# Reading an antibody interface on a bacterial monooxygenase

An aspartate projects from a helix of the target, a monooxygenase from Alphaproteobacteria, into a site where acidic, basic and nonpolar side chains lie close together. The binder facing it is an antibody Fv. Every complex described here is a model, and every binding outcome is a prediction drawn from those models, with nothing measured.

Target sequence: MSGFYVLAVPEFASLIDAAIKSGASKVHPRRGYYQLVEFDSEIEIWRRDTHMNEAVWYGCLTGGLDGKIAHFDADRLKLVATNEPILGAASA

Starting binder: VH: QVQLVQSGAEVKKPGASVKVSCKASGYDFDNFVIHWVRQAPGQGLEWMGYIYPYISYTKYNEKFRGKATMTSDTSASTAYMELSSLRSDDTAVYYCARIKKKERFFDYWGQGTTVTVSS VL: DIVMTQSPSTLSASVGDRVTITCKASQDVDDYLAWYQQKPGKAPKLLISDASTLQSGVPSRFSGSGSGTEFTLTISSLQPDDFATYFCQQDYGPTPTFGQGTKLEIK

The two are predicted to dock like this:
């Protein structure tokens, strides 16, 4: 299982919506303060789809990640499953 | 092929309730949201909300919170939208709609369900 | 909510005309804008996504442009099948909103 945990506060509600649009395989019920977003081999979420400012955006992974960060900048977040290569990094 | 087939037209009196169904086929029902959009006679479109069937997660347009209730039945691949305490200004065509994976706009629509509320 | 204002409300035109429909947003929506076509008694049909991306099966005479707060749908040479009502929609805010529509009528 690969996924990341979204803090269940109003500032991150739009991240759940963006993850659904980006092809999350499952969004789980809130457990404690977090909501698990699962993905299969990868997920790519663009900040523009979340409508977050940069400061809030860089907090997207504060709940944790079961997977690898392939890319994370001001514009997009790309996560890959633990058993998948990190694109670009593998070529370097 | 993705299809959304809605229940038939309804005529109701003020104060009644109505439940519109949207039966989906041609895709994995649980893993895509179903949106609801209304269109009053001769008017534009209003987004009402959506349901993510896997966990019955709903997001409502605040204008319709308390008026509309969105549910689903995974075993029947069917989404429902119930309107309570009907008024004449609830008269409209109600559409269910879906978005293609990794897209952001509605490219699959049901045929619409006309709800008429009159004395 | 973000208010989408279309102009004109009604547009009369002849086959072969170049027509332009404008959509204005009450705040910046980047390129998160779609155009739909709707014929009487039918559900809307998505024509253009992300302000300018033509959907599969939509004739090349349709085009969209704009970003931020001002957007246009253009039909370069109007055909009989194009007489319909057109709506814009933004998906920038948490609540998607639509313009009030532009009815394109035959002259």
């Amino acid at each position: 299982m690969s996924g990341f945990y979204v803090l269940a506060v109003p500032e991150f509600a739009s991240l759940i919506d963006a993850a659904i649009k980006s092809g999350a395989s499952k969004v789980h019920p809130r457990r404690g303060y977090y909501q698990l977003v699962e993905f299969d081999s990868e997920i790519e979420i663009w900040r523009r789809d979340t409508h977050m400012n940069e400061a809030v955006w860089y907090g997207c992974l504060t709940g944790g990640l079961d997977g690898k960060i392939a890319h994370f900048d001001a514009d997009r977040l790309k996560l890959v499953a633990t058993n998948e290569p990190i694109l670009g990094a593998a070529s370097a | 092929q993705v299809q959304l087939v809605q229940s038939g037209a309804e005529v109701k009196k003020p104060g009644a309730s109505v439940k519109v169904s949207c039966k989906a086929s041609g895709y994995d029902f649980d893993n895509f949201v179903i949106h609801w959009v209304r269109q009053a006679p001769g008017q534009g479109l209003e987004w009402m909300g959506y349901i993510y069937p896997y966990i019955s997660y709903t997001k409502y347009n605040e204008k319709f919170r308390g008026k509309a209730t969105m549910t689903s039945d995974t075993s029947a691949s069917t989404a429902y939208m119930e309107l309570s305490s009907l008024r004449s200004d609830d008269t409209a065509v109600y559409y269910c709609a879906r978005i293609k994976k990794k897209e952001r706009f509605f490219d699959y629509w049901g045929q619409g369900t006309t709800v008429t509320v009159s004395s | 909510d973000i208010v989408m204002t279309q102009s004109p409300s009604t547009l009369s035109a002849s086959v072969g005309d170049r027509v332009t429909i404008t959509c204005k947003a009450s705040q910046d929506v980047d390129d998160y804008l779609a155009w739909y076509q709707q014929k009487p008694g039918k559900a809307p049909k998505l024509l253009i996504s992300d302000a300018s991306t033509l959907q599969s099966g939509v004739p090349s005479r349709f085009s969209g442009s704009g970003s931020g707060t001002e957007f246009t749908l253009t039909i370069s040479s109007l055909q009989p099948d194009d007489f319909a009502t057109y709506f814009c929609q933004q998906d920038y805010g948490p609540t998607p909103t639509f313009g009030q529509g532009t009815k394109l009528e035959i002259k």

Binder residues carry H: for the heavy chain or L: for the light chain, and target residues have no prefix. Numbering runs sequentially along each chain. Each candidate is made from the parent sequence, meaning the best design so far.

## 1. H:Tyr54, H:Arg104 and L:Tyr92

H:Tyr54 rests against Lys26, H:Arg104 forms a salt bridge with Asp49, and L:Tyr92 grazes His51. Is H:p.Tyr54His/H:p.Arg104Lys/L:p.Tyr92Trp something I'd regret ordering?

Probably; predicted binding gets far worse. No reliable pose emerges, and the loss cannot be assigned to any one swap.

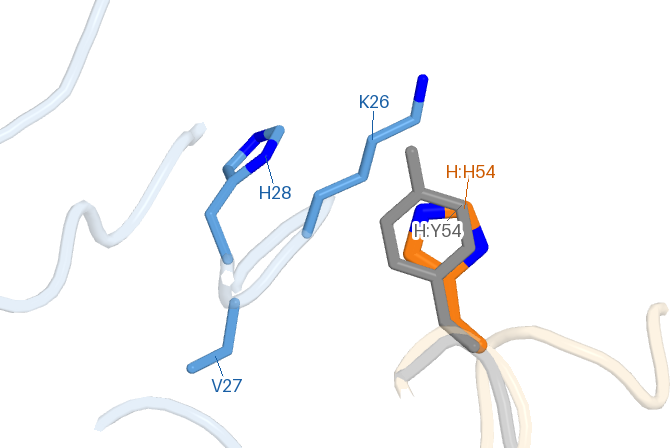
H:p.Tyr54His is overlaid on the parent pose near Lys26, Val27 and His28, with the old side chain gray, the new one orange and target residues blue. These views use one predicted model apiece and draw its polar contacts as dashes; the discussion ignores those that don't recur across predictions.

## 2. H:Arg104

If I introduce H:p.Arg104Trp, replacing the CDR-H3 partner of Asp49, what happens to binding?

Predicted binding drops sharply, and the candidate has no dependable placement on the target. A bulky, neutral indole cannot form the salt bridge, which is a likely cause.

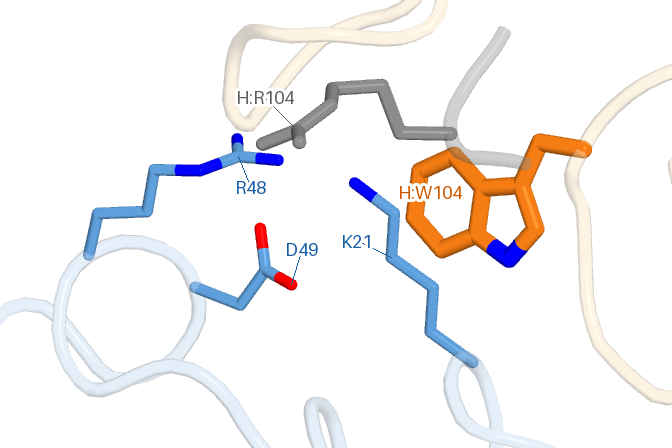
H:p.Arg104Trp is shown with Lys21, Arg48 and Asp49.

## 3. H:Tyr52

In CDR-H2, H:Tyr52 lies against Val27 and hydrogen-bonds to its backbone. Would H:p.Tyr52Gln be a step backward?

Yes, modelled binding worsens greatly, leaving the pose uncertain. Glutamine can form hydrogen bonds, but it probably lacks the reach and flat surface that let tyrosine both bond to this strand and cover it.

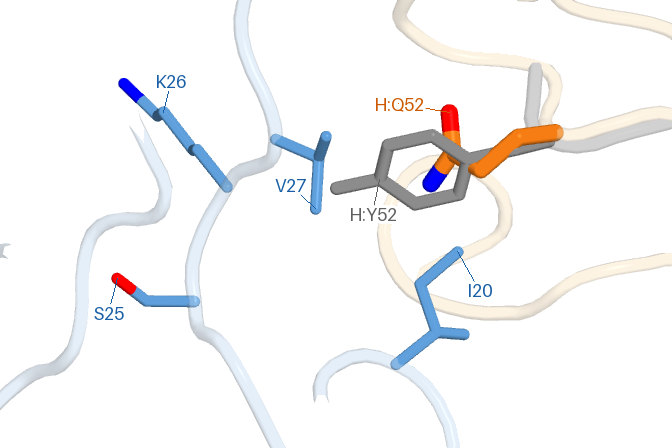
H:p.Tyr52Gln is overlaid on the parent pose beside Ile20, Ser25, Lys26 and Val27.

## 4. H:Ile55

H:Ile55 nestles against Val27, His28 and Pro29. Is the H:p.Ile55Asp candidate a stronger binder than the parent sequence?

No, it is predicted to be far weaker, with no trustworthy pose. Aspartate likely pays to shed water against this largely nonpolar patch while giving little packing in return.

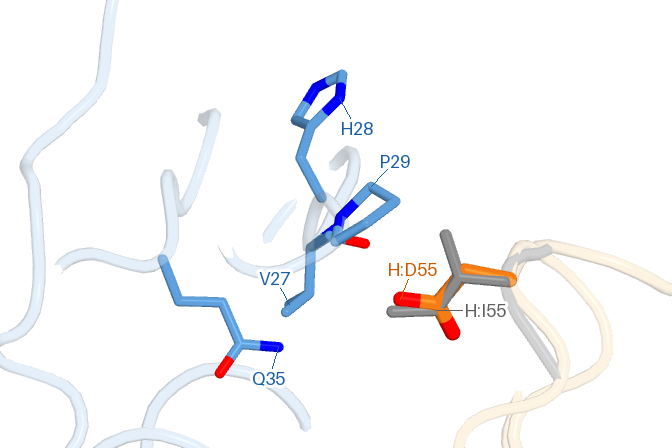
H:p.Ile55Asp is overlaid on the parent pose by Val27, His28 and Pro29.

## 5. H:Lys59

H:Lys59 forms a salt bridge with Asp17, the helix aspartate. If I need a binder at least as good as the parent sequence, does H:p.Lys59Met clear that bar?

No, it falls far short in the prediction, and no clear pose remains. Methionine is similar in shape but neutral, suggesting that positive charge near Asp17 matters.

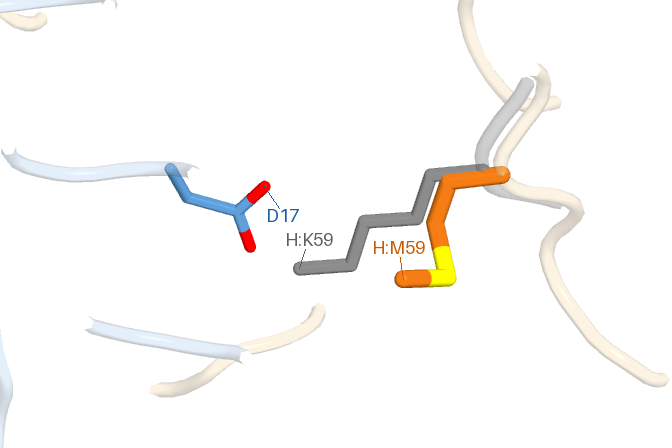
H:p.Lys59Met is overlaid on the parent pose next to Asp17.

## 6. H:Tyr54, H:Tyr57 and H:Asp107

H:Tyr54 leans on Lys26, H:Tyr57 brushes Asp17, and H:Asp107 has no consistent target contact. Would I regret ordering H:p.Tyr54Glu/H:p.Tyr57Arg/H:p.Asp107Ala?

No, predicted binding improves, and all three swaps enter the parent sequence. H:Glu54 keeps the packing against Lys26 and adds a salt bridge to it. H:Arg57 pairs with Asp17, lies along Ile16 and hydrogen-bonds to the Ala13 backbone, while H:Ala107 makes no lasting contact. The pose shifts, and H:Lys101 gains a salt bridge with Asp40. Better charge matching plausibly explains the gain, though no swap is isolated.

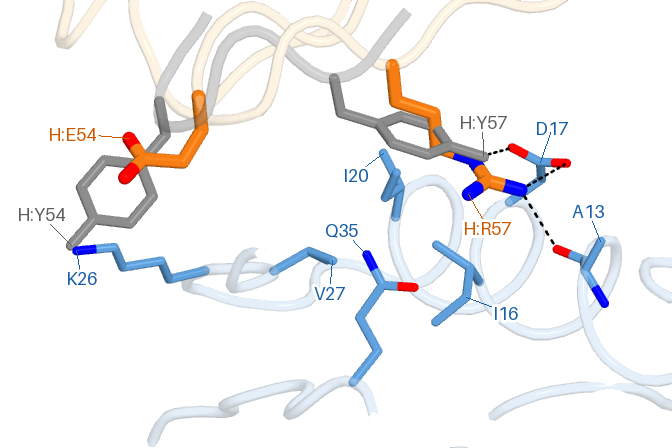
H:p.Tyr54Glu/H:p.Tyr57Arg is shown with Ala13, Ile16, Asp17 and Lys26.

## 7. H:Arg104

H:Arg104 still pairs with Asp49 but now sits near the like charge of Lys21. What happens to binding if I introduce H:p.Arg104His?

Computed binding decreases steeply. Histidine only skims Lys21, and the salt bridge is gone. This shorter, mostly neutral side chain apparently loses much more at Asp49 than it recovers by easing repulsion.

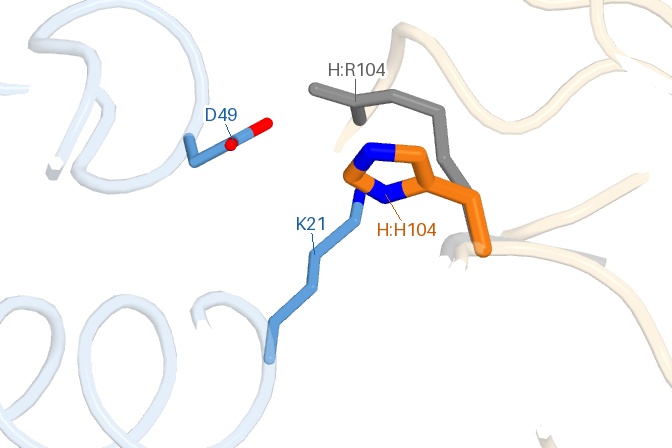
H:p.Arg104His is shown with Lys21 and Asp49.

## 8. H:Lys102

In CDR-H3, H:Lys102 rests on Gly23. Would H:p.Lys102Leu set this binder back?

Yes, predicted binding worsens. Leucine makes only glancing contact with Ser22 and Gly23. A long, flexible, charged side chain may suit this polar edge better than a branched, greasy one.

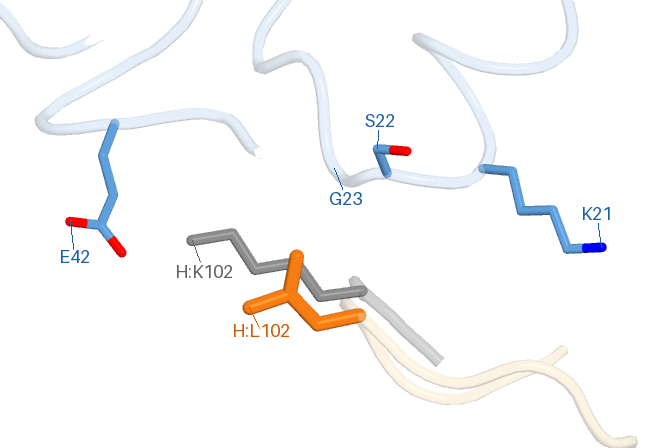
H:p.Lys102Leu is shown with Lys21, Ser22, Gly23 and Glu42.

## 9. H:Tyr50, H:Arg57 and H:Lys102

H:Tyr50 hydrogen-bonds to Asp17, H:Arg57 engages Ala13, Ile16 and Asp17, and H:Lys102 meets Gly23. Does H:p.Tyr50Asp/H:p.Arg57Glu/H:p.Lys102Asp bind more strongly than the parent sequence?

No, it is modelled as far weaker and cannot be placed reliably. Turning the partners of Asp17 into acids probably replaces attraction with repulsion, although each swap's share is unknown.

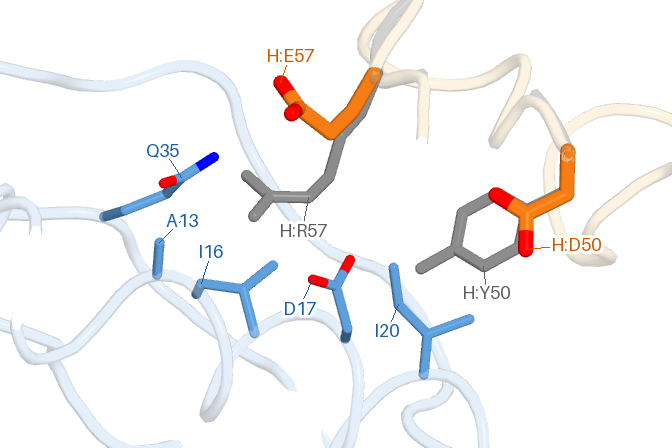
H:p.Tyr50Asp/H:p.Arg57Glu is overlaid on the parent pose near Ala13, Ile16, Asp17 and Ile20.

## 10. H:Arg57, L:Asp91 and L:Pro94

H:Arg57 holds the helix around Asp17, while in CDR-L3, L:Asp91 forms a salt bridge with Lys21 and L:Pro94 sits against His51. Does H:p.Arg57Leu/L:p.Asp91Trp/L:p.Pro94Trp at least match the parent sequence?

No, its predicted binding falls short. H:Leu57 only brushes Ile16, Asp17 and Ile20. L:Trp91 lies against Lys21, which takes hydrogen bonds with the backbones of L:Trp91, L:Tyr92 and L:Gly93. L:Trp94 covers Asp49, Thr50 and His51, but L:Tyr32 loses its packing against Arg48. The added contacts seem not to repay the lost salt bridges.

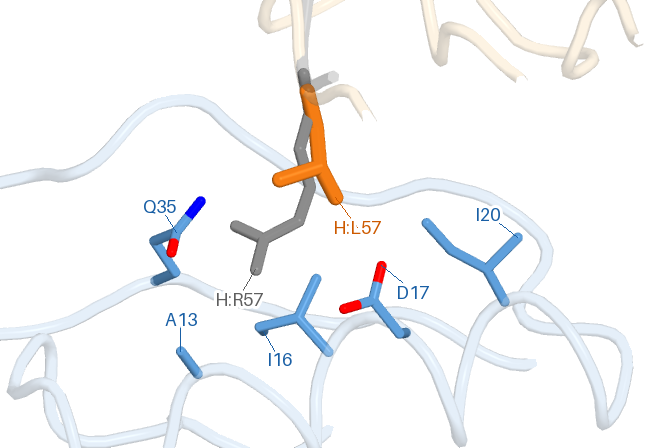
H:p.Arg57Leu is shown with Ala13, Ile16, Asp17 and Ile20.

## 11. H:Ile55, H:Lys102 and H:Arg104

H:Ile55 covers Val27 through Pro29, H:Lys102 touches Gly23, and H:Arg104 pairs with Asp49 near Lys21. Is H:p.Ile55Thr/H:p.Lys102Gly/H:p.Arg104Lys an order I'd regret?

Probably; expected binding is much worse, with no convincing pose. Threonine offers less nonpolar surface, glycine loosens the loop, and lysine keeps the charge without arginine's hydrogen-bonding geometry. Any of these could contribute.

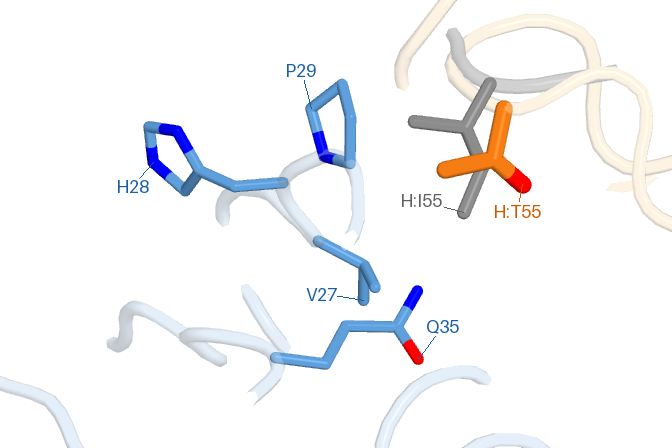
H:p.Ile55Thr is overlaid on the parent pose beside Val27, His28 and Pro29.

## 12. H:Val33

In CDR-H1, H:Val33 just reaches Ile20. If I make the swap H:p.Val33Ala, what happens to binding?

Predicted binding increases, and the swap joins the parent sequence. Alanine also only grazes Ile20, but nearby H:Asn31 now settles against Ser25. The smaller side chain may let the loop seat better, since its own contact does not explain the gain.

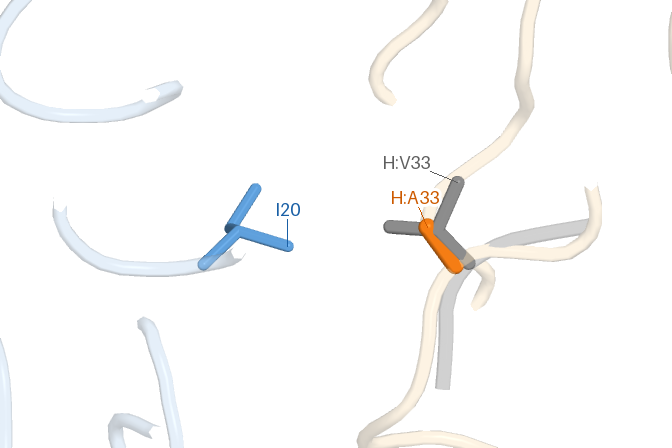
H:p.Val33Ala is shown with Ile20.

## 13. H:Tyr52, H:Lys102 and L:Tyr32

H:Tyr52 lies against Ile20 and Val27 and bonds to the Val27 backbone. H:Lys102 now hydrogen-bonds to the Glu42 backbone, and L:Tyr32 both packs against Arg48 and bonds to it. Would H:p.Tyr52Asn/H:p.Lys102Glu/L:p.Tyr32Asn be a step backward?

Yes, a large one in predicted binding. H:Asn52 keeps only Ile20, and L:Asn32 scarcely reaches Arg48. H:Glu102 hydrogen-bonds with Gly23, Asp40, Ser41 and Glu42 but brings its charge close to Asp40. Other residues gain contacts with Ser25 and Ile20, while CDR-H2 loses its Lys26 salt bridge and its packing against His28 and Ile16. The new hydrogen bonds apparently cannot offset repulsion and lost packing.

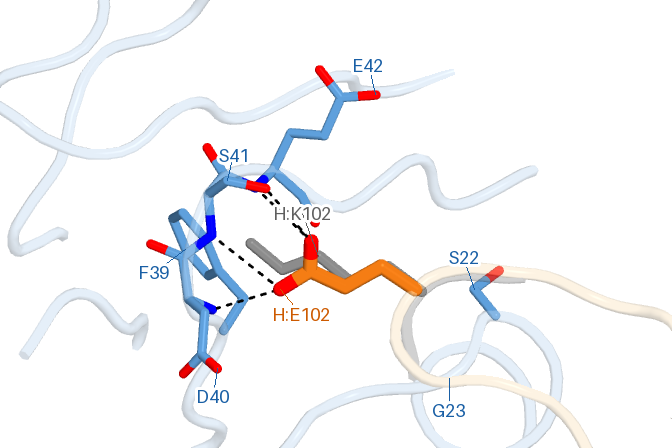
H:p.Lys102Glu is shown near Gly23, Asp40, Ser41 and Glu42, with the parent binder overlaid on the new pose.

## 14. H:Arg57, L:Tyr92 and L:Pro94

H:Arg57 spans Ala13, Ile16 and Asp17, L:Tyr92 leans on Arg48, and L:Pro94 meets His51. Is H:p.Arg57Asn/L:p.Tyr92Trp/L:p.Pro94Asp a stronger binder than the parent sequence?

No, it is computed to be far weaker, and its pose is unresolved. Short, neutral asparagine cannot reproduce the salt bridge to Asp17, a plausible cause, though the light-chain swaps may also matter.

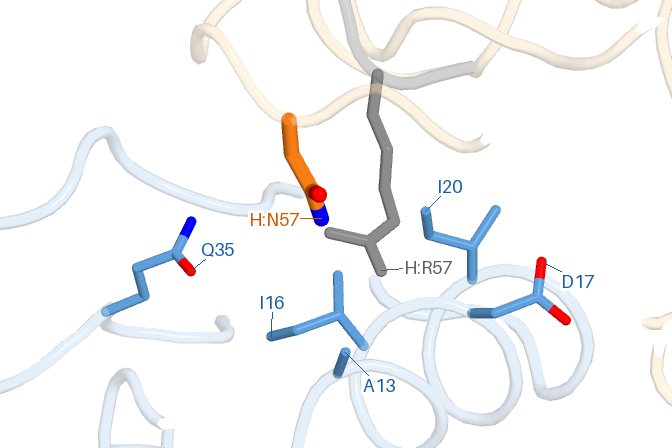
H:p.Arg57Asn is shown with Ala13, Ile16, Asp17 and Ile20.

## 15. H:Tyr52, H:Lys101 and H:Lys102

H:Tyr52 contacts Ile20 and Val27, H:Lys101 rests on Gly23 and pairs with Asp40, and H:Lys102 bonds to the Glu42 backbone. With the parent sequence as my bar, does H:p.Tyr52His/H:p.Lys101Ile/H:p.Lys102His clear it?

No, predicted binding falls far below it, with no credible pose. Shortening the aromatic side chain at Val27 and removing positive charge near Asp40 and Glu42 could both be responsible.

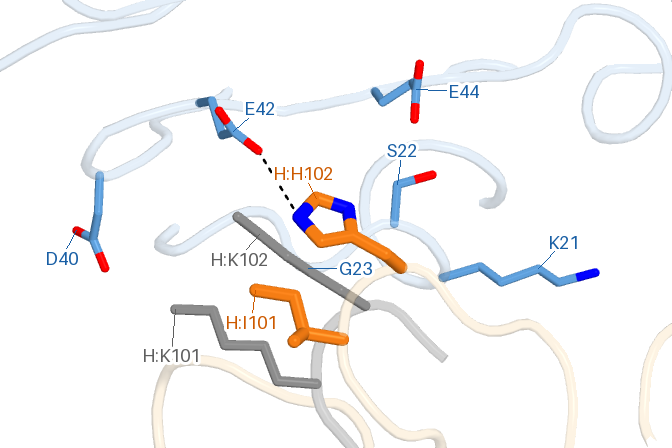
H:p.Lys101Ile/H:p.Lys102His is shown with Gly23, Asp40 and Glu42.

## 16. H:Lys102, H:Glu103 and L:Pro94

H:Lys102 reaches the Glu42 backbone, H:Glu103 skims Lys21, and L:Pro94 lies against His51. Would I regret ordering H:p.Lys102Gly/H:p.Glu103Thr/L:p.Pro94Met?

Probably; modelled binding gets worse. Neither H:Gly102 nor H:Thr103 keeps a stable target contact, while L:Met94 retains His51. H:Arg104 now packs against Lys21 without the close approach of their charges. Losing the lysine may outweigh that relief, in line with candidate 8, but it is not isolated here.

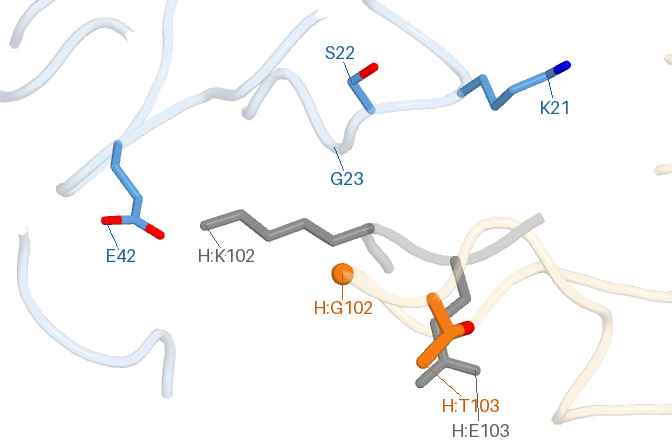
H:p.Lys102Gly/H:p.Glu103Thr is shown with Lys21, Ser22, Gly23 and Glu42.

## 17. L:Tyr32

In CDR-L1, L:Tyr32 lies against Arg48 and hydrogen-bonds to it. What happens to binding if I introduce L:p.Tyr32Arg?

Predicted binding stays about the same, and the parent sequence keeps its tyrosine. Arginine still packs against Arg48 and adds a salt bridge with Asp49, but it approaches the positive charges of Lys21 and Arg48. Meanwhile, the charge of H:Arg104 no longer crowds Lys21. The gains and costs seem to cancel.

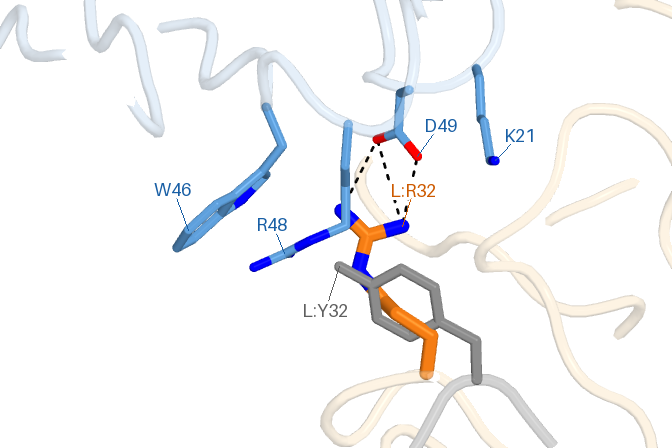
L:p.Tyr32Arg is shown with Lys21, Trp46, Arg48 and Asp49.

## What this target wants from a binder

The best design overall is candidate 12: VH: QVQLVQSGAEVKKPGASVKVSCKASGYDFDNFAIHWVRQAPGQGLEWMGYIYPEISRTKYNEKFRGKATMTSDTSASTAYMELSSLRSDDTAVYYCARIKKKERFFAYWGQGTTVTVSS VL: DIVMTQSPSTLSASVGDRVTITCKASQDVDDYLAWYQQKPGKAPKLLISDASTLQSGVPSRFSGSGSGTEFTLTISSLQPDDFATYFCQQDYGPTPTFGQGTKLEIK

It carries H:p.Val33Ala/H:p.Tyr54Glu/H:p.Tyr57Arg/H:p.Asp107Ala and is predicted to bind far better than the starting binder, with moderate confidence in the modelled interface.

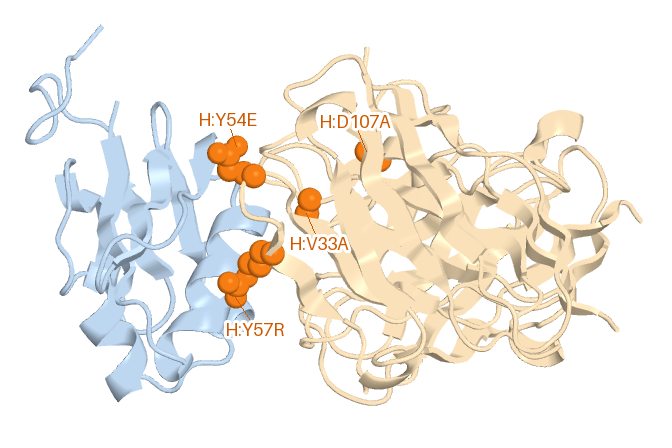
The whole final complex shows the target in pale blue, the binder in pale orange and the side chains that differ from the start as orange spheres.

The predictions favor matched charges around a small nonpolar patch. At that patch, they favor aromatic H:Tyr52 against Ile20 and Val27, its hydroxyl able to bond to the backbone, and hydrophobic H:Ile55 against Val27 through Pro29. Nearby, small H:Ala33 is preferred to valine.

Asp17 is best met by a cation and a hydrogen-bond donor, here H:Arg57 and H:Tyr50, and H:Lys59 matters at least in the starting pose. CDR-H3 does best with long, basic side chains: H:Lys101 at Asp40, H:Lys102 at the Glu42 backbone and H:Arg104 at Asp49. The target's basic residues face acids, with H:Glu54 at Lys26, L:Asp91 at Lys21 and L:Asp30 at Arg48, although none of these is tested alone. L:Tyr32 and L:Tyr92 pack against Arg48, the former position also tolerating arginine, and L:Pro94 covers His51.

The predictions argue against acids facing Asp17, Asp40 or the nonpolar patch, against replacing H:Tyr52 or H:Arg104, and against trading salt bridges for bulk.